Designing a minibinder against a Halococcus CARDB domain-containing protein

A loop tyrosine stands out at this site on the target, a CARDB domain-containing protein from Halococcus, amid a surface that mixes aliphatic side chains with acidic ones. All structures and binding outcomes here are computed, and none has been tested by experiment.

The target sequence is: MSGLVENTGNDVLRLPEARVSFYDSEDSILTSTTTSIAFLKPGTQWEIHAPYLDEKEPARGEIEITSADTFQTELGIPDSLKVAEENLNSGEEPTLSLRIENTSDSAVSPSAFCVFYDGDGIALGDGLDSLEQLPAGESWQTSLEYIAYSTQDATRISDYDLYATTL

The starting binder, 86 residues long, is: MRKELLKKLKGEGGIFFYMFLKEIDSSEEFYELFKESVEESDLSENVKKKALERFKKEVIDPYNEGKISEKKLRHATLKEFRDFIL

Predicted starting complex, target first:
């Protein structure tokens, strides 16, 4: 089953959770699962793919956002970091290639997150990576990878948003 | 995996859990970690069985066959935990 949810609020949602619930023909719940994405901007729709793993065939499914925090500032890159290279590689195995520099005077522990979109701006999934220690003045080369199961079409990815943090 | 540890690892967008996964050296350890976590979950017994089968088929076996990288193994494992455990 797939479905769309939308951030109808004014703030970026941080790690929103969605519940996917499956029901029989008598509206009794068969099972539910949750899923999440790194962030969801205001006005953005998120396309959720939830496999049905039980033997009994469902009559209906529902999807709702059940938990979300918000970012209190704009998504961005901390002052201690600079994104020196940033390239989306589309295709059957999409990636966001990054080179991130530590522009500060001390070692930092960077993390990078992205959300991948199709041509209509629908969020399809996310990617992340982290590095425990990046010495002052050094660069980190990495790629954030979109993960699709066999029922999803990764070639739809054509855009992204990126943010980073330090620990 | 204990519920208290999982709760602590859920924060910060799953980054602490992802960092934990980077310390694991073999696909067998990834499988056993997921299996233990599924077995401790509130999922129905049928869903537990199917989730383990899917994880093995879609993630562990492809990695062992050289079809996906270690980075993809870690990210796909995080996604499985987000879907069933976290």
């Amino acid at each position: 089953m797939s479905g769309l949810v939308e951030n109808t609020g004014n703030d970026v949602l941080r790690l929103p959770e969605a519940r996917v619930s499956f029901y029989d023909s008598e509206d009794s719940i068969l099972t539910s699962t949750t899923t999440s994405i790194a962030f969801l901007k205001p006005g953005t729709q998120w396309e959720i793919h939830a496999p049905y793993l039980d033997e009994k065939e469902p009559a209906r499914g529902e999807i709702e956002i059940t938990s979300a925090d918000t970012f209190q500032t704009e998504l961005g890159i901390p002052d201690s970091l600079k994104v020196a290279e940033e390239n989306l590689n589309s295709g059957e195995e999409p990636t966001l290639s990054l080179r991130i520099e530590n522009t500060s005077d001390s070692a930092v522990s960077p993390s990078a997150f992205c959300v991948f979109y199709d041509g209509d701006g629908i969020a399809l999934g996310d990617g992340l990576d982290s590095l425990e220690q990046l010495p002052a003045g050094e660069s980190w080369q990495t790629s954030l990878e979109y993960i699709a199961y066999s029922t999803q079409d990764a070639t739809r990815i054509s855009d992204y948003d990126l943010y980073a943090t330090t620990l | 995996m204990r519920k208290e540890l999982l709760k602590k690892l859920k924060g910060e967008g799953g980054i602490f859990f992802y960092m934990f996964l980077k310390e694991i050296d073999s696909s067998e350890e990834f499988y056993e970690l997921f299996k233990e976590s599924v077995e401790e979950s509130d999922l129905s017994e049928n869903v537990k069985k199917k989730a383990l089968e899917r994880f093995k088929k879609e993630v562990i076996d492809p990695y062992n066959e050289g079809k996906i990288s270690e980075k993809k193994l870690r990210h796909a494992t995080l996604k499985e935990f987000r879907d069933f455990i976290l």

The binder's second helix lies against target Leu128, Asp129 and Leu167, its fourth reaches target Leu53 and the loop tyrosine, Tyr149, and its fifth crosses target Glu145, Ile147 and Asp126. Each mutant is made from the running best binder.

Applied to the starting design, glutamate 12 to phenylalanine is predicted to be binding-neutral. This loop glutamate forms a salt bridge with target Arg14, whereas the ring only grazes target Leu15. The ion pair seems dispensable, or is offset by new contacts elsewhere, and the starting design stays.

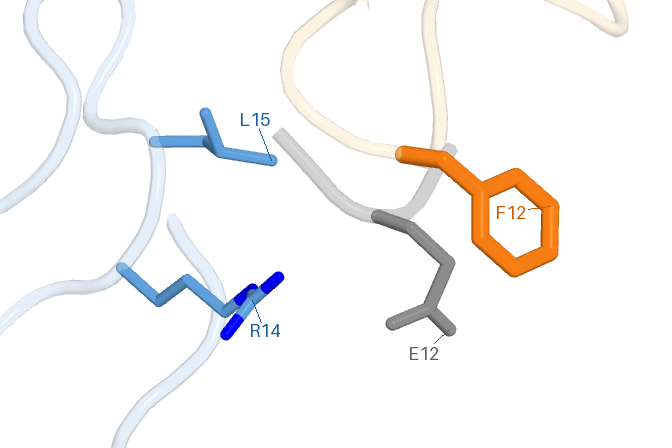
Glutamate 12 to phenylalanine, with the old side chain in gray, the new one in orange, and target Arg14 and Leu15 in blue. Only one of the repeated predictions is pictured each time, with dashes for its possible hydrogen bonds; only those that persist from model to model count as bonds in the text.

If the binder takes on arginine 82 to proline, its modelled engagement with the target is impaired. The arginine, in the fifth helix, pairs with target Asp126, while the proline mutant cannot be placed reliably. Proline lacks both the charge and a backbone amide hydrogen, so it may disturb the helix as well. Arginine stays.

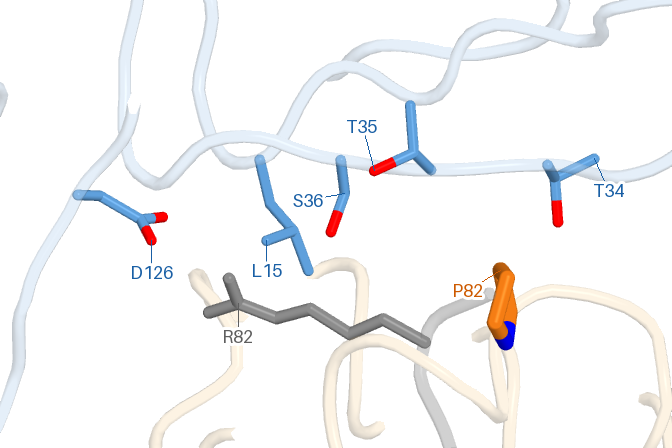
Arginine 82 to proline, with target Leu15, Thr34, Thr35, Ser36 and Asp126.

What histidine 75 to tyrosine does, basically, is leave predicted binding as it was. The fifth-helix histidine rests on target Ile147. Tyrosine keeps that contact, spreads over target Gly127 and Leu128, and hydrogen-bonds to target Asp126. However, binder Leu78 leaves target Leu128 and binder Lys79 leaves target Tyr149, which may cancel the gain. The replacement is not kept.

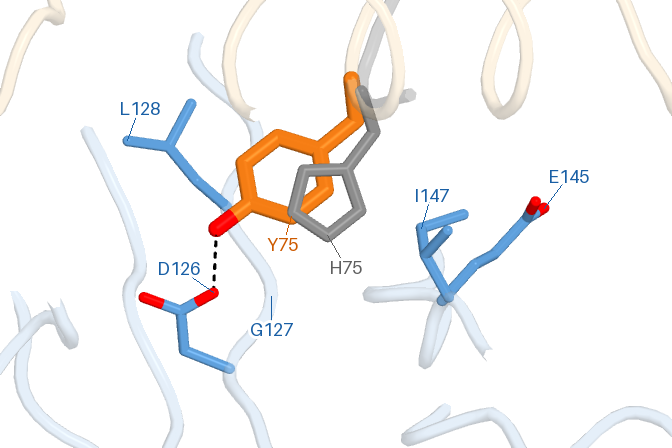
Histidine 75 to tyrosine, with target Asp126, Gly127, Leu128 and Ile147.

Computed binding after phenylalanine 16 to leucine is on par with that of the running best. The ring reaches from the second helix to target Leu167, and the smaller leucine finds no lasting partner. That contact apparently contributes little, and the running best is unchanged.

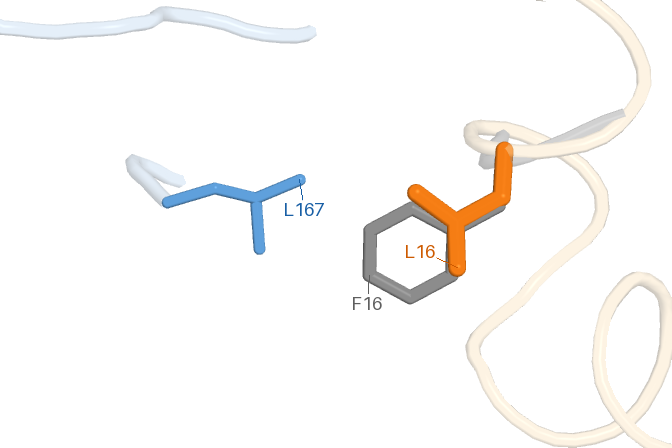
Phenylalanine 16 to leucine, with target Leu167.

Applied to the running best, arginine 54 to leucine favors binding in the prediction. The arginine, in the fourth helix, lies against target Tyr149; leucine meets both that ring and target Pro51. A compact hydrocarbon plausibly suits these partners better than a long, charged chain. Binder Glu58 also gains a hydrogen bond to the backbone of target Ser150, while binder Glu80 loses its bond to target Tyr149. Leu54 is carried forward.

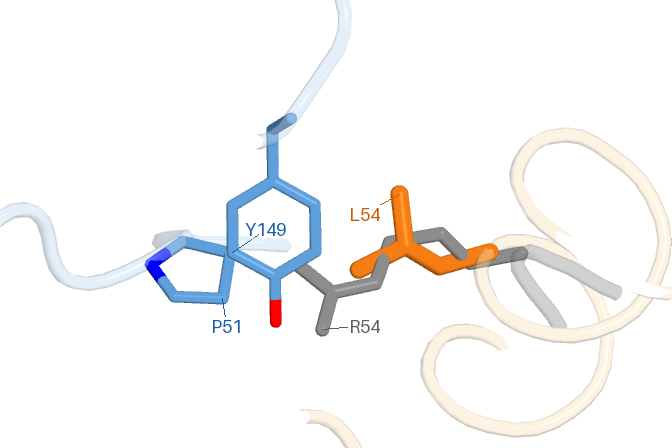
Arginine 54 to leucine, with target Pro51 and Tyr149.

If the binder takes on alanine 76 to tyrosine, its engagement is expected to be severely impaired. The fifth-helix alanine just brushes target Ile147, and the mutant has no trustworthy placement on the target. There may simply be no room for a ring, though no contacts are available to confirm this. Alanine stays.

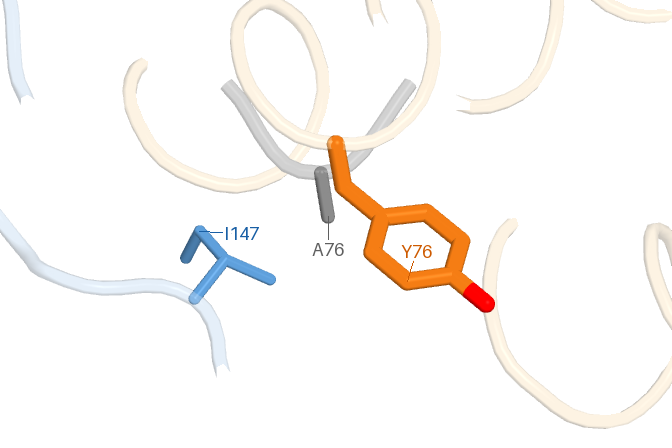
Alanine 76 to tyrosine, with target Ile147.

What lysine 79 to histidine does is sharply reduce predicted binding. From the fifth helix, lysine spans target Ile147 and Tyr149, but histidine reaches only the isoleucine. Binder Leu54 and Glu58 also come away from target Tyr149, and the leucine loses target Pro51. In this background the shorter residue seems to loosen the whole cluster around the tyrosine, and the mutant is dropped.

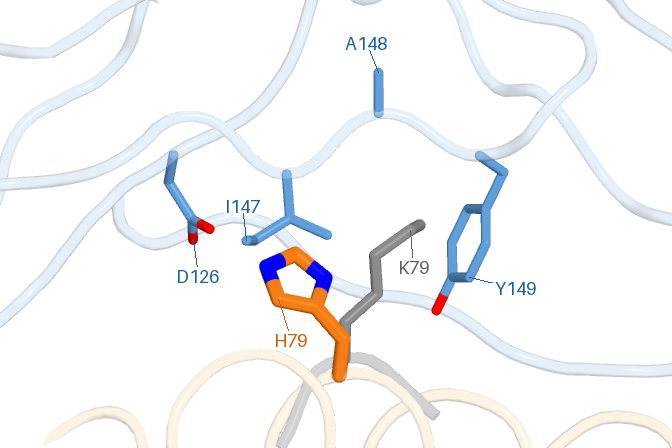
Lysine 79 to histidine, with target Asp126, Ile147, Ala148 and Tyr149.

Modelled binding after leucine 86 to glutamine is worse than that of the running best. The binder's terminal residue trades a contact with target Glu17 for one with target Thr34. That exchange does not clearly explain the loss, and leucine is retained.

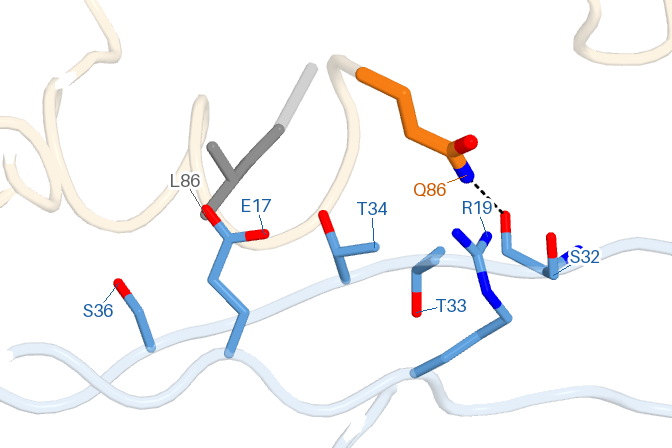
Leucine 86 to glutamine, with target Glu17, Arg19, Thr33 and Thr34.

Applied to the running best, glutamate 80 to phenylalanine is predicted to favor binding. Both side chains lean from the fifth helix onto target Tyr149, but the glutamate no longer has its hydrogen bond there. An aromatic ring probably makes a better neighbor for the tyrosine than an unpaired carboxylate. Phe80 joins the running best.

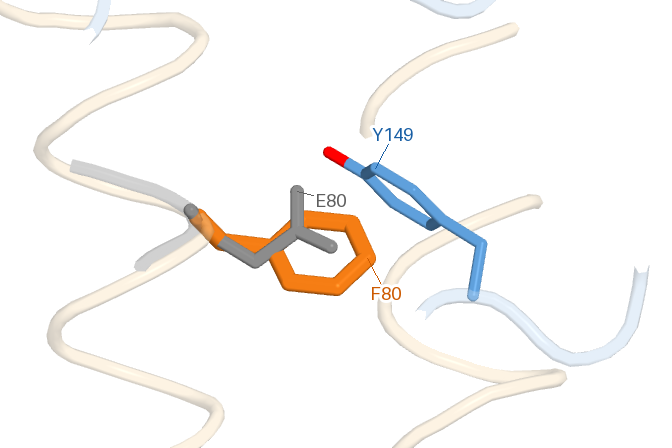
Glutamate 80 to phenylalanine, with target Tyr149.

If the binder takes on asparagine 64 to aspartate, its computed engagement is preserved. Neither residue at this fourth-helix position holds a contact with the target, which fits the outcome, although binder Met19 slips off target Leu167. The replacement is set aside.

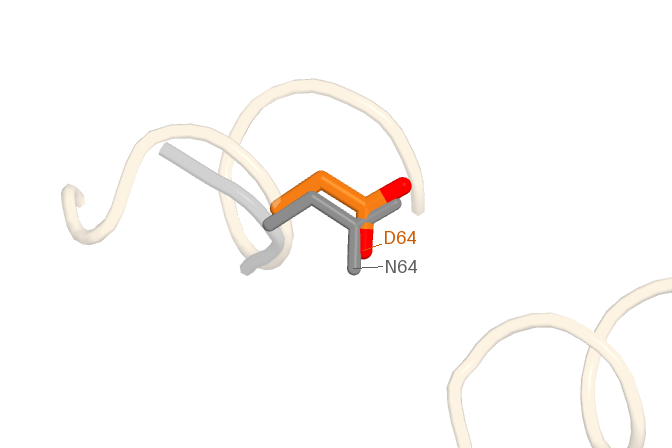
Asparagine 64 to aspartate, with no target residue near enough to be drawn.

What lysine 7 to glutamate, asparagine 46 to phenylalanine, alanine 51 to valine and lysine 79 to histidine do together is boost predicted binding. Position 7, in the first helix, has no stable target contact either way. In the fourth helix, Phe46 covers target Asp54 as well as the Glu55 that asparagine touches, and Val51 settles against target Leu53, which alanine hardly reaches. Binder His79 again keeps target Ile147 and gives up Tyr149, but now hydrogen-bonds to target Asp126, which loses its salt bridge to binder Arg82. The histidine's effect therefore seems to depend on its surroundings. No single replacement can take the credit, and all four are carried forward.

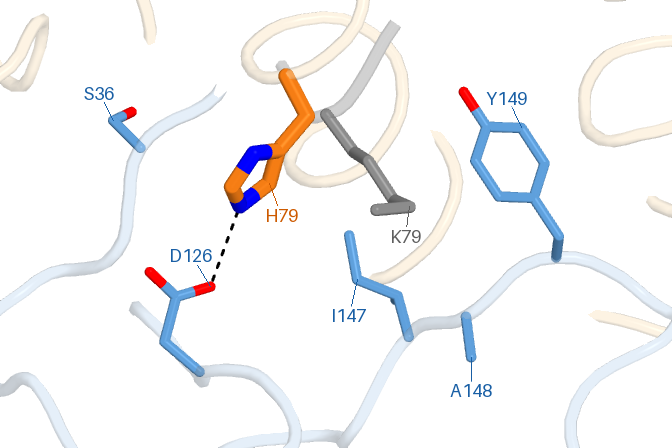
Lysine 79 to histidine, with target Ser36, Asp126, Ile147 and Tyr149.

After tyrosine 18 to phenylalanine, leucine 54 to lysine, histidine 75 to arginine and aspartate 83 to arginine, predicted binding is far worse than that of the running best. In the second helix, Phe18 still lies on target Leu128 and Asp129 but has no hydroxyl to bond to the aspartate. Binder Lys54 abandons target Pro51, Leu53 and Tyr149. Binder His75 by now covers target Asp126 through Leu128 as well as Ile147, and arginine keeps only the last. In the fifth helix, Arg83 exchanges target Thr34 and Thr35 for a hydrogen bond to the backbone of target His49. Any of these changes could contribute, and none is kept.

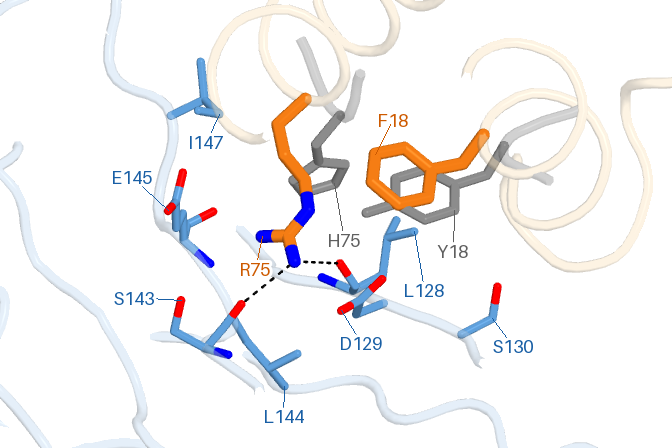
Histidine 75 to arginine and tyrosine 18 to phenylalanine, with target Leu128, Asp129, Glu145 and Ile147.

Applied to the running best, phenylalanine 84 to tyrosine is binding-neutral in the model. Either ring, late in the fifth helix, sits against target Leu53, and tyrosine adds target Thr33. That may be offset by binder Val51, Leu54 and His79 losing target Leu53, Tyr149 and Ile147, respectively. Phenylalanine stays.

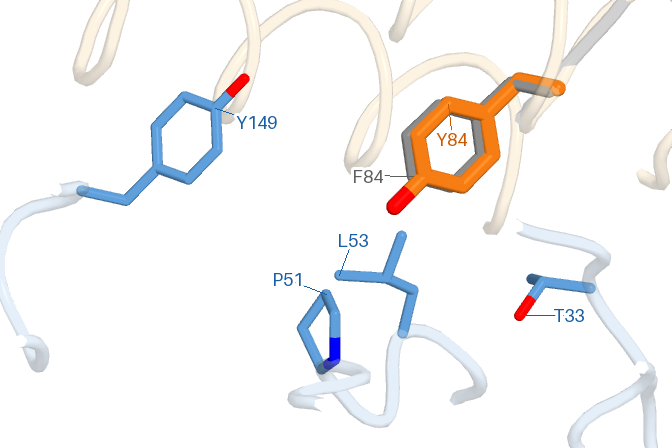
Phenylalanine 84 to tyrosine, with target Thr33, Pro51, Leu53 and Tyr149.

If the binder takes on glutamate 12 to glutamine, lysine 72 to phenylalanine, arginine 82 to glutamine and aspartate 83 to proline, its engagement is expected to be greatly impaired. Binder Gln12 loses the ion pair with target Arg14. In the fifth helix, Phe72 keeps target Ile147 but not Glu145, and Gln82 replaces the arginine's current salt bridge, to target Glu17, with hydrogen bonds to target Ser36. Binder Pro83 forfeits the hydrogen bond to target Thr35. Lost charge pairing and a proline in a helix are both plausible causes, but they cannot be separated. The set is discarded.

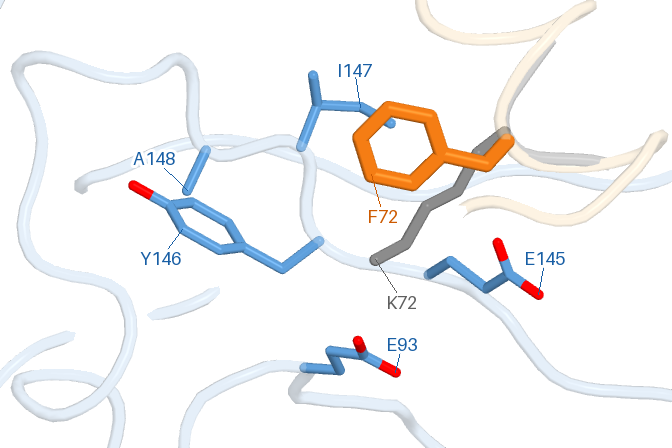
Lysine 72 to phenylalanine, with target Glu93, Glu145 and Ile147.

What aspartate 83 to lysine does is leave modelled binding about where it was. The aspartate sits against target Thr34 and Thr35 and hydrogen-bonds to the latter, whereas lysine only skims them and target His49. Neither the bond nor the negative charge appears essential, but the running best stands.

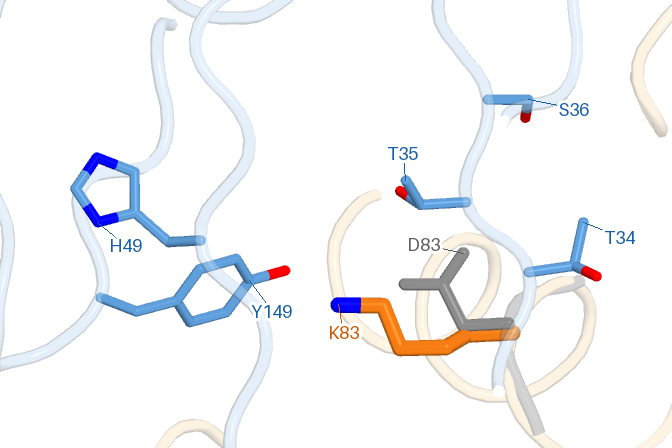
Aspartate 83 to lysine, with target Thr34, Thr35 and His49.

Predicted binding after methionine 19 to asparagine is level with that of the running best. The second-helix methionine touches target Leu167, while asparagine hydrogen-bonds to target Ser130 and meets target Glu132. This looks like an even trade of nonpolar for polar contact, and methionine is retained.

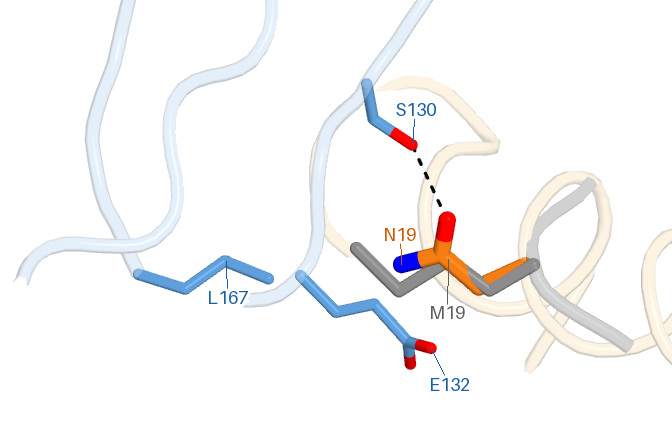
Methionine 19 to asparagine, with target Ser130, Glu132 and Leu167.

The best design overall carries Glu7, Phe46, Val51, Leu54, His79 and Phe80. It is predicted to bind far better than the start, with a confidently modelled interface.

Its sequence is: MRKELLEKLKGEGGIFFYMFLKEIDSSEEFYELFKESVEESDLSEFVKKKVLELFKKEVIDPYNEGKISEKKLRHATLHFFRDFIL

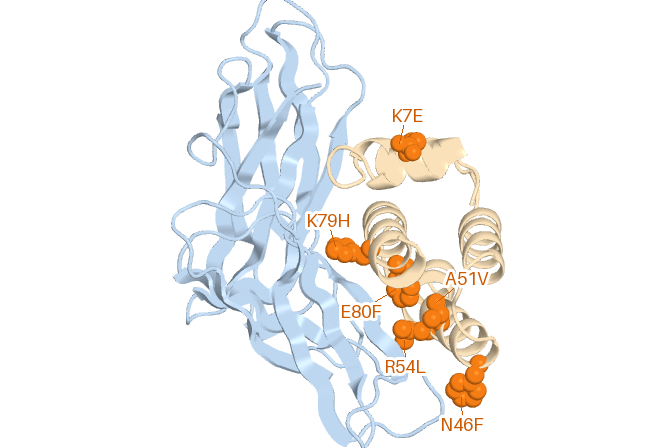
The whole final complex, with the target in pale blue, the binder in pale orange, and side chains that differ from the start as orange spheres.

The predictions most clearly favor nonpolar side chains around target Tyr149 and Pro51: leucine at binder position 54 and phenylalanine at 80 each help as single replacements. Binder Val51 and Phe84 extend this cover to target Leu53, although Val51, Phe46, Glu7 and His79 are supported only as a group. The target's acidic strand residues are met by hydrogen-bond donors and positive charges, with binder Tyr18, Lys22 and Lys71 at target Asp129, His75 and His79 at target Asp126, and Arg82 at target Glu17. Binder positions 12, 16, 19, 64, 75, 83 and 84 each tolerate the single replacement tried. The predictions argue against proline in the fifth helix, a bulky ring at 76, glutamine in place of the terminal leucine, and changes that pull the fourth and fifth helices' side chains away from target Tyr149 together.